# Recognizing a Strand Surface on a YwpF-like Protein

A surface built from strands can place oily side chains directly beside charged ones, so a binder must cover the former without leaving the latter buried and unpaired. The YwpF-like protein of Bacillus oleivorans posed this problem to a 63-residue minibinder. All structures and binding effects described here were computed, and none was measured at the bench.

Target sequence: MMKTFKLISFQIIDGETVHDIPLKDGLIINREDVEKRWLIETFIAQEYVGVFEDAFKNGNELFIQVVITRPENDPAPFRATVVKLKKINESYSVLLEGYINKSRNDYAELLLTHLLDKGITGDQLLEAFKTNMVTKPKLPAANKE

Starting binder: MEEELTEEELRELMKKGFEYFRNYQAGFSSSSSSEQILRRLRRFMRVFFLAYKGIDYDFEDVL

In silico complex, binder last:
Amino acid sequence: MMKTFKLISFQIIDGETVHDIPLKDGLIINREDVEKRWLIETFIAQEYVGVFEDAFKNGNELFIQVVITRPENDPAPFRATVVKLKKINESYSVLLEGYINKSRNDYAELLLTHLLDKGITGDQLLEAFKTNMVTKPKLPAANKE
Amino acid sequence: MEEELTEEELRELMKKGFEYFRNYQAGFSSSSSSEQILRRLRRFMRVFFLAYKGIDYDFEDVL
């Protein structure tokens, strides 16, 4: 059964760099088909379109993280291609087709790595981990320095 | 090979899309103007038609 969700946030992962794409609106659809295809729409200001235009022109796959439905939900990793761009007044609707990228994106592992990189250890690490597992803040990509 | 929609097929698919849109729109907590909701509906229906039937239908002057 096809399911539609509000797309809360959208980040492009480029090696060690994370590019946050501010959304005016966002929609993500799980087609729940045998190919496990997702359709993602970002509605964005013109200044953020360039990376999508380049990916579309070159046929490049983007690695992304999205938060779906509620801000407190875990980021979900996708690999996606840009399939359509449409200018609507002063904004753009960018349509992507994507698949869940299942390699190594357990939120708990990312959070622990993040806290250790900040130099948090000992009892402070345990308390920060407990708190952040509840609040689930957005994290940079695992390879970020 | 693209399938053309009959008028009845279009009406039924739009009706299904409105059912999904109602739930999607309910997730927006701030008040929106009628114009904002209509623009959101047009974008939603286009994506819905693509996801549900694989048809890229232009709603710009339809809704």

Binder helix 1 lay against the target's M2, T4 and K6. Helix 2 crossed a hydrophobic patch formed by target L27, I29, L39 and L95, bordered by the acids D25 and E41. Each variant made one replacement in the running best, initially the starting design.

## The hydrophobic patch and its acidic border

R43V, on helix 2, brought a large predicted loss. The arginine had formed salt bridges with target D25 and E41 while resting against F43 and I88. Valine has neither that reach nor that charge, which probably explains why the variant could not be placed reliably on the target.

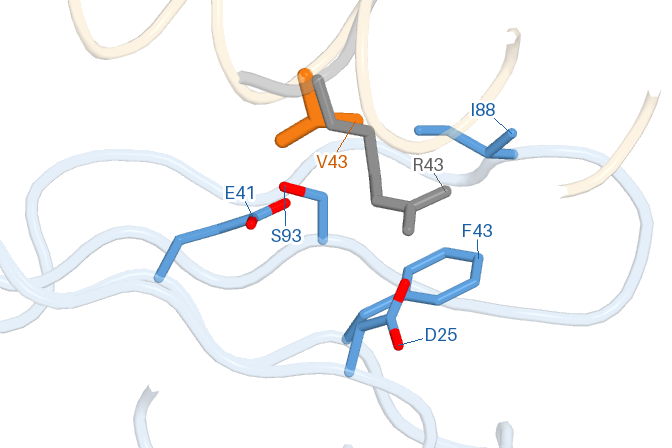
R43V laid onto the earlier design's pose, with the old side chain gray, the new one orange and target D25, E41, F43, I88 and S93 blue. Each close-up shows one of several predicted models, with close polar atoms joined by dashes; the text follows the consensus of the predictions, so the two can differ.

With F44M, predicted affinity was far lower. The phenylalanine had covered target T4 and L27, whereas methionine left the binding arrangement uncertain. A flexible chain, although hydrophobic, may have been a poor substitute for a flat, rigid ring.

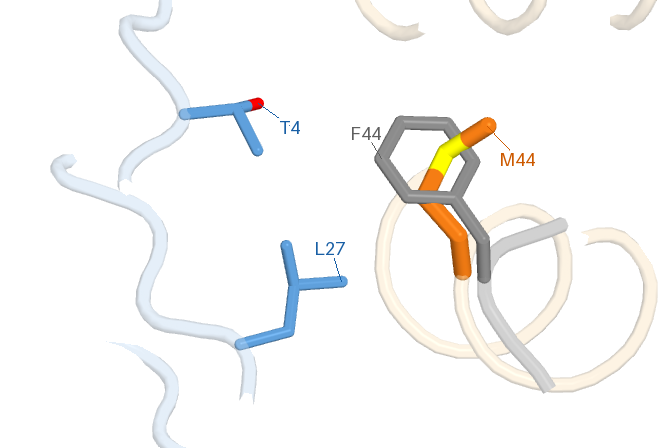
F44M beside target T4 and L27.

V47G came out far behind in the prediction. Valine had met target L27, I29, L39, E41 and L95, and with glycine no dependable complex emerged. Removing the side chain plausibly both uncovered the patch and loosened helix 2.

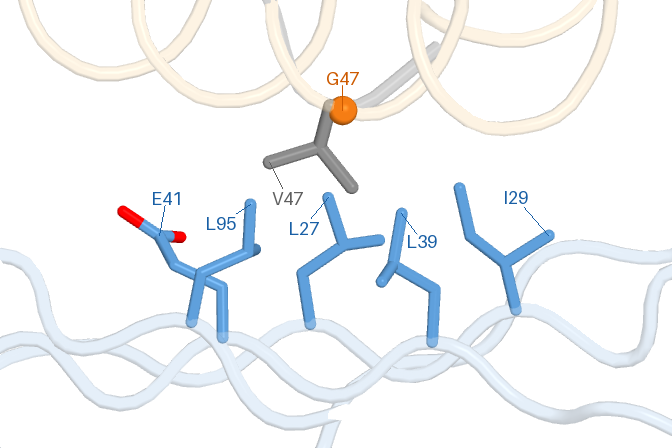
V47G overlaid on the earlier pose, with target L27, I29, L39, E41 and L95.

## Along the target's N-terminal segment

Y20L, on helix 1, was predicted to impair binding severely. Tyrosine had lain against target M2 and T4 and hydrogen-bonded to the M2 backbone. Leucine's side chain cannot make that bond and offers less surface, a likely reason the docking became uncertain.

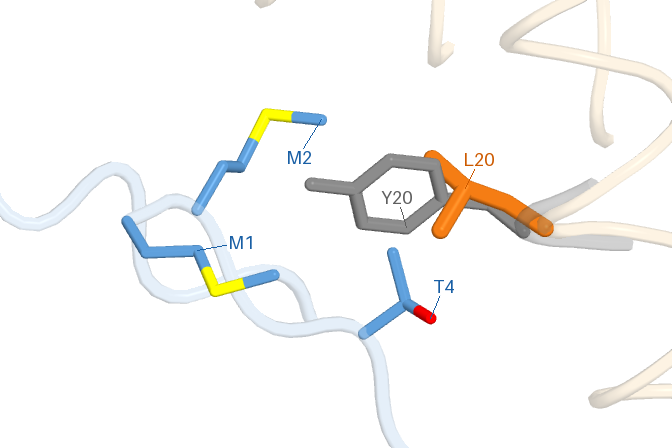
Y20L overlaid on the earlier pose, with target M1, M2 and T4.

The Y52F variant was expected to be a weaker binder, so the starting design remained the running best. Both rings touched target M2 from helix 2, and the contacts did not explain the cost of removing the hydroxyl.

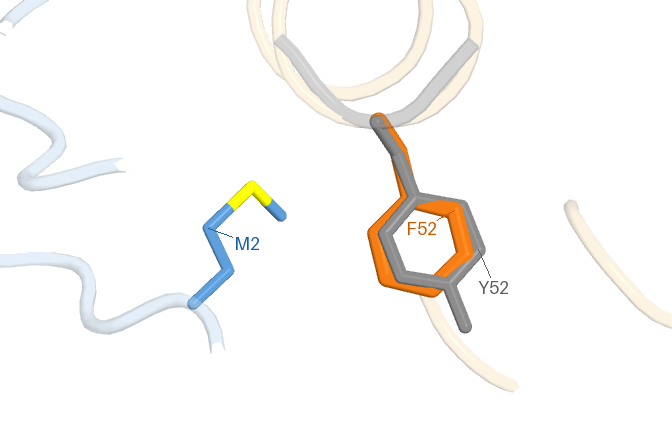
Y52F next to target M2.

G27E gave a predicted gain and became the running best. Glycine, on helix 1, had only grazed target K6. Glutamate lay against that lysine, made a backbone hydrogen bond to it and formed a salt bridge with target R70. An acid seemed well suited to this basic edge.

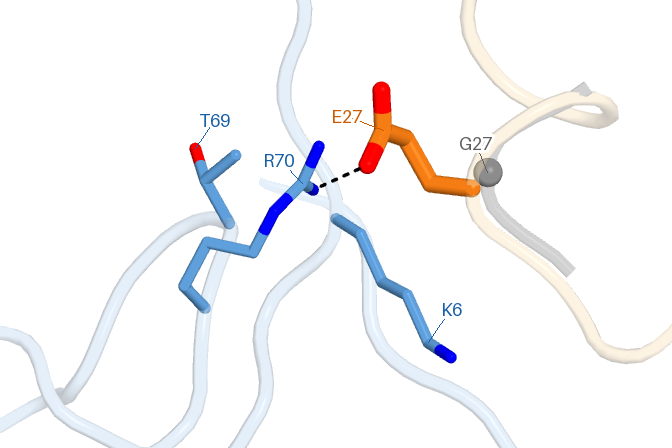
G27E with target K6, T69 and R70.

## The contact face of helix 2

V47A came out ahead in the prediction and was carried forward with G27E. Valine had pressed against target L27, L39, E41 and L95, while alanine only brushed L27, I29, L39 and L95. Binder L50 and A51, however, now reached target L39, although L50 left target K84 and binder E27 lost its salt bridge to R70. A methyl group may have let the neighbors settle closer while supporting the helix in a way glycine could not.

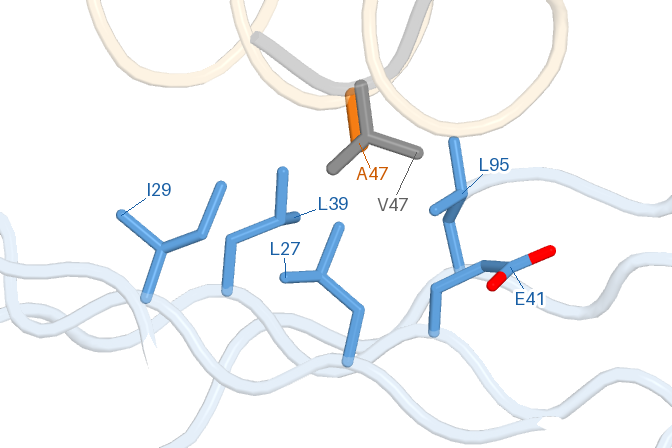
V47A among target L27, I29, L39, E41 and L95.

For F44W, the predicted loss was large. Phenylalanine's contacts with target T4 and L27 gave way to a complex too uncertain to interpret. Since both methionine and the larger tryptophan fared badly, the position appeared to select for size and shape together.

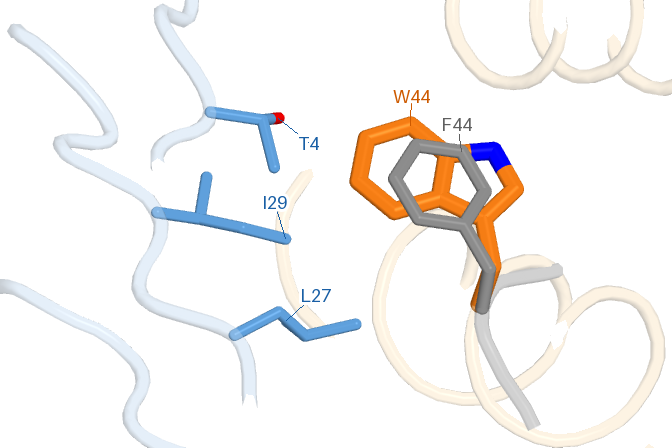
F44W with target T4, L27 and I29.

R39Q was predicted to improve binding and joined the running best. Arginine had scarcely reached target N89, whereas glutamine rested on I88. Binder R43 also gained packing against target D25, and binder A51 a backbone hydrogen bond to target R31. The shorter, neutral side chain may have helped seat the whole helix.

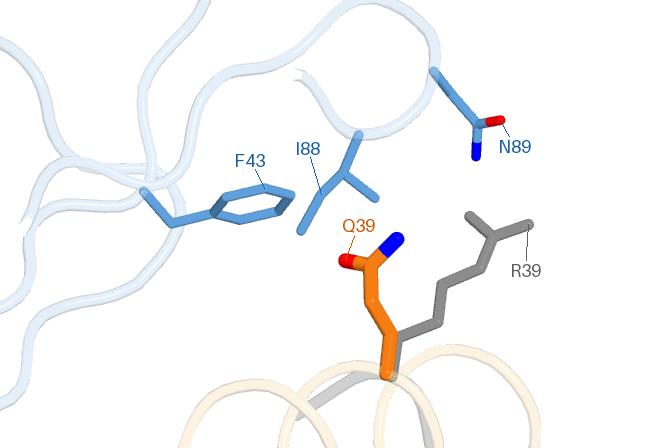
R39Q near target F43, I88 and N89.

F48W left predicted affinity about the same and was not kept. Either ring contacted target M2, and the variant added a contact between binder A51 and that methionine. There was apparently room for extra bulk, but no reward for it.

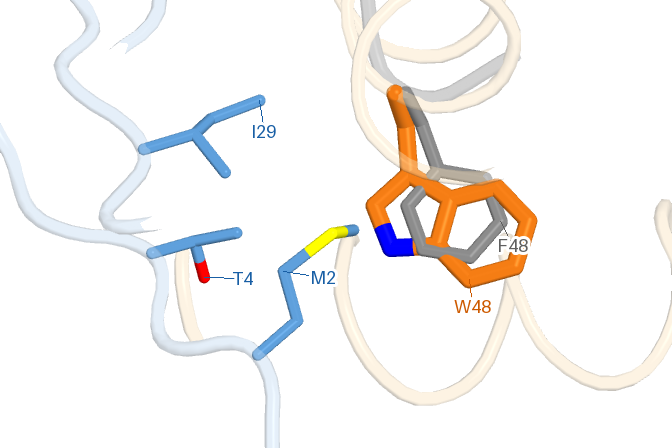
F48W with target M2, T4 and I29.

## The binder's loop and the middle of the site

F28L, in the loop after helix 1, came out level in the prediction, leaving the running best unchanged. Leucine kept phenylalanine's contact with target K6 but not with D25. Binder E27 lost its packing and hydrogen bond to K6, and binder Y24 took over from Y20 against target T4. This edge seemed able to rearrange at little cost.

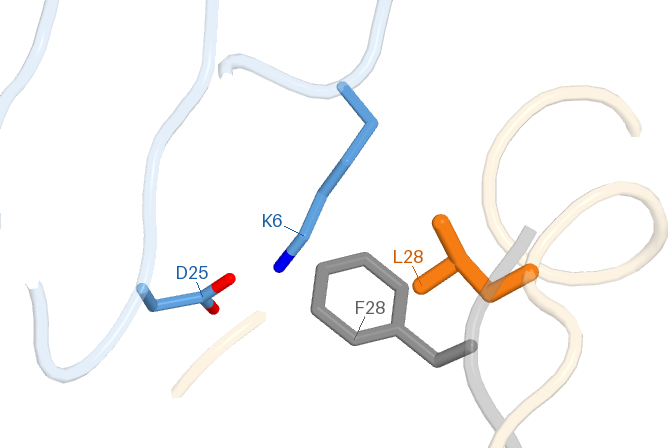
F28L beside target K6 and D25.

Predicted affinity was lower with the reversion A47V, so alanine stayed. Valine restored fuller contact with the hydrophobic patch and target E41. Yet binder L50 moved from target L39 to K84, and binder A51 lost its packing against target R31 and L39. This supported the inference that valine made its own contacts at its neighbors' expense.

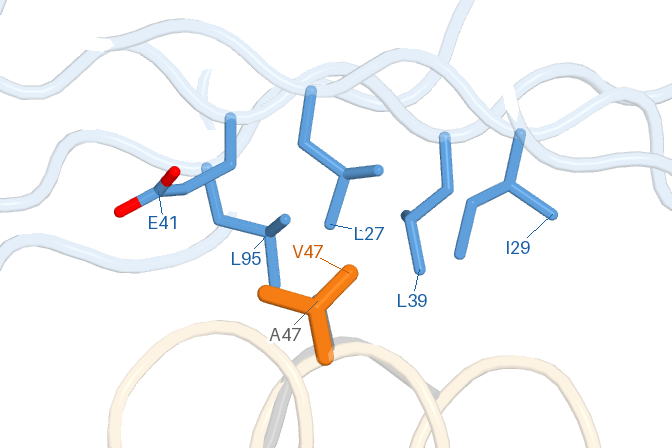
A47V among target L27, I29, L39, E41 and L95.

F28Y made no appreciable difference to predicted binding and was set aside. Tyrosine retained the ring's contacts with target K6 and D25 and added a hydrogen bond to the G26 backbone. Such a bond may merely repay the cost of displacing water.

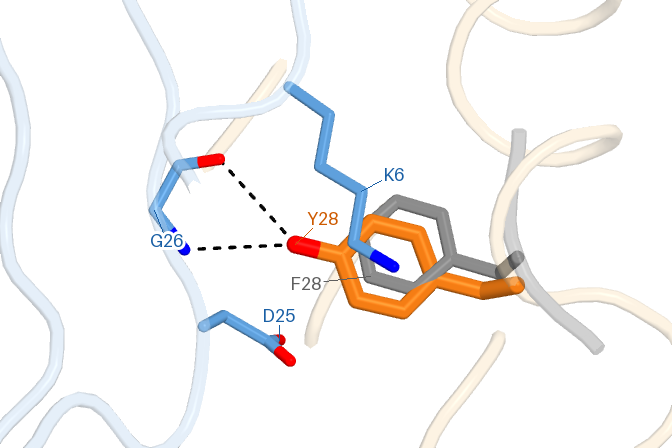
F28Y with target K6, D25 and G26.

The R43N variant was expected to be a much weaker binder. Arginine had still bridged target D25 and E41 and leaned on F43 and I88, but with asparagine the binder found no trustworthy placement. Together with the valine result, this suggested a need for length and positive charge that neither short residue met.

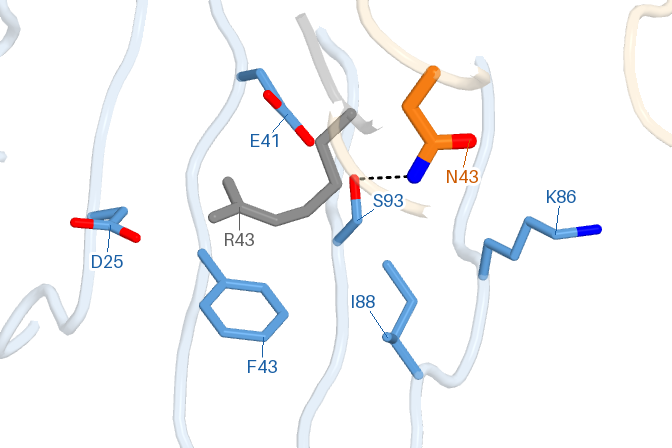
R43N with target D25, E41, F43, K86, I88 and S93.

## The far end of helix 2

Y52Q produced neither a clear gain nor a clear loss in the prediction, and tyrosine was retained. Glutamine touched target M2, as both aromatic residues had. A polar tip, which phenylalanine lacks, might matter more here than a ring, although the two replacements were made in different backgrounds.

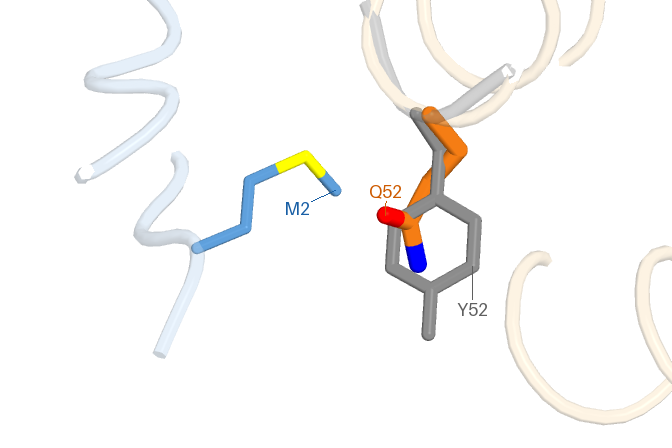
Y52Q next to target M2.

A51Q fell far behind the running best in the prediction. Alanine had fitted against target I29, R31 and L39, with a backbone hydrogen bond to R31. Glutamine contacted target M2, I29 and L39 and hydrogen-bonded to the backbones of I29 and R37, while the bond to R31 passed to binder Y52. The new bonds may have been outweighed by crowding, or by burying an amide against hydrophobic side chains.

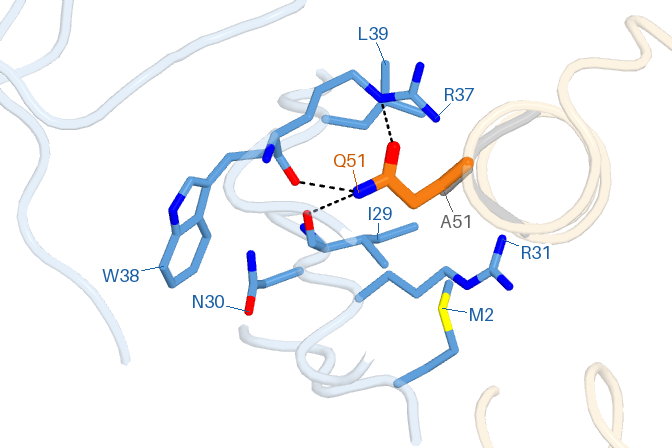
A51Q with target M2, I29, R31, R37 and L39.

## The interface as a whole

The overall best design carried G27E, R39Q and V47A. It came out far ahead of the start in the prediction, with a confidently modelled interface.

Final binder: MEEELTEEELRELMKKGFEYFRNYQAEFSSSSSSEQILQRLRRFMRAFFLAYKGIDYDFEDVL

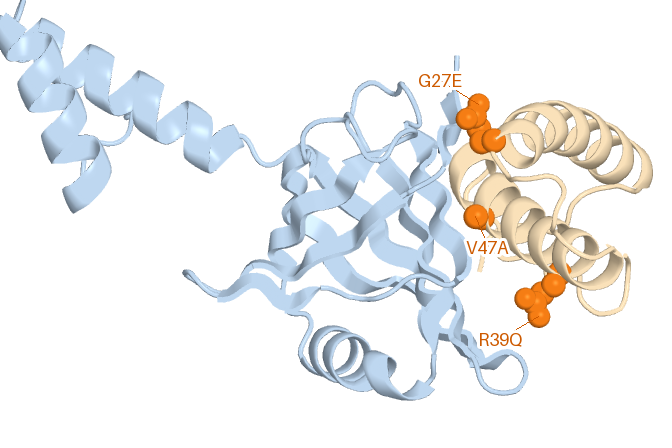
The final complex, with the target pale blue, the binder pale orange and the side chains that differ from the start as orange spheres.

The predictions favored three binder anchors: a long, positive R43 for target D25 and E41, a phenyl ring at 44 over target T4 and L27, and Y20 to combine packing with a hydrogen bond at target M2. They also favored glutamate at binder position 27 near target K6, and glutamine at 39 against target I88. Binder Y24 lay against target F5, K6 and L27, and binder R40, D56 and D58 paired with target D25, K84 and K86, respectively, but no variant tested their importance.

Over the hydrophobic patch, the predictions preferred alanine at binder positions 47 and 51. They tolerated leucine or tyrosine at 28, tryptophan at 48 and glutamine, though not phenylalanine, at 52. The choices they disfavored were short neutral residues at 43, a flexible chain or larger ring at 44, leucine at 20, glycine or valine at 47, and a longer polar side chain at 51.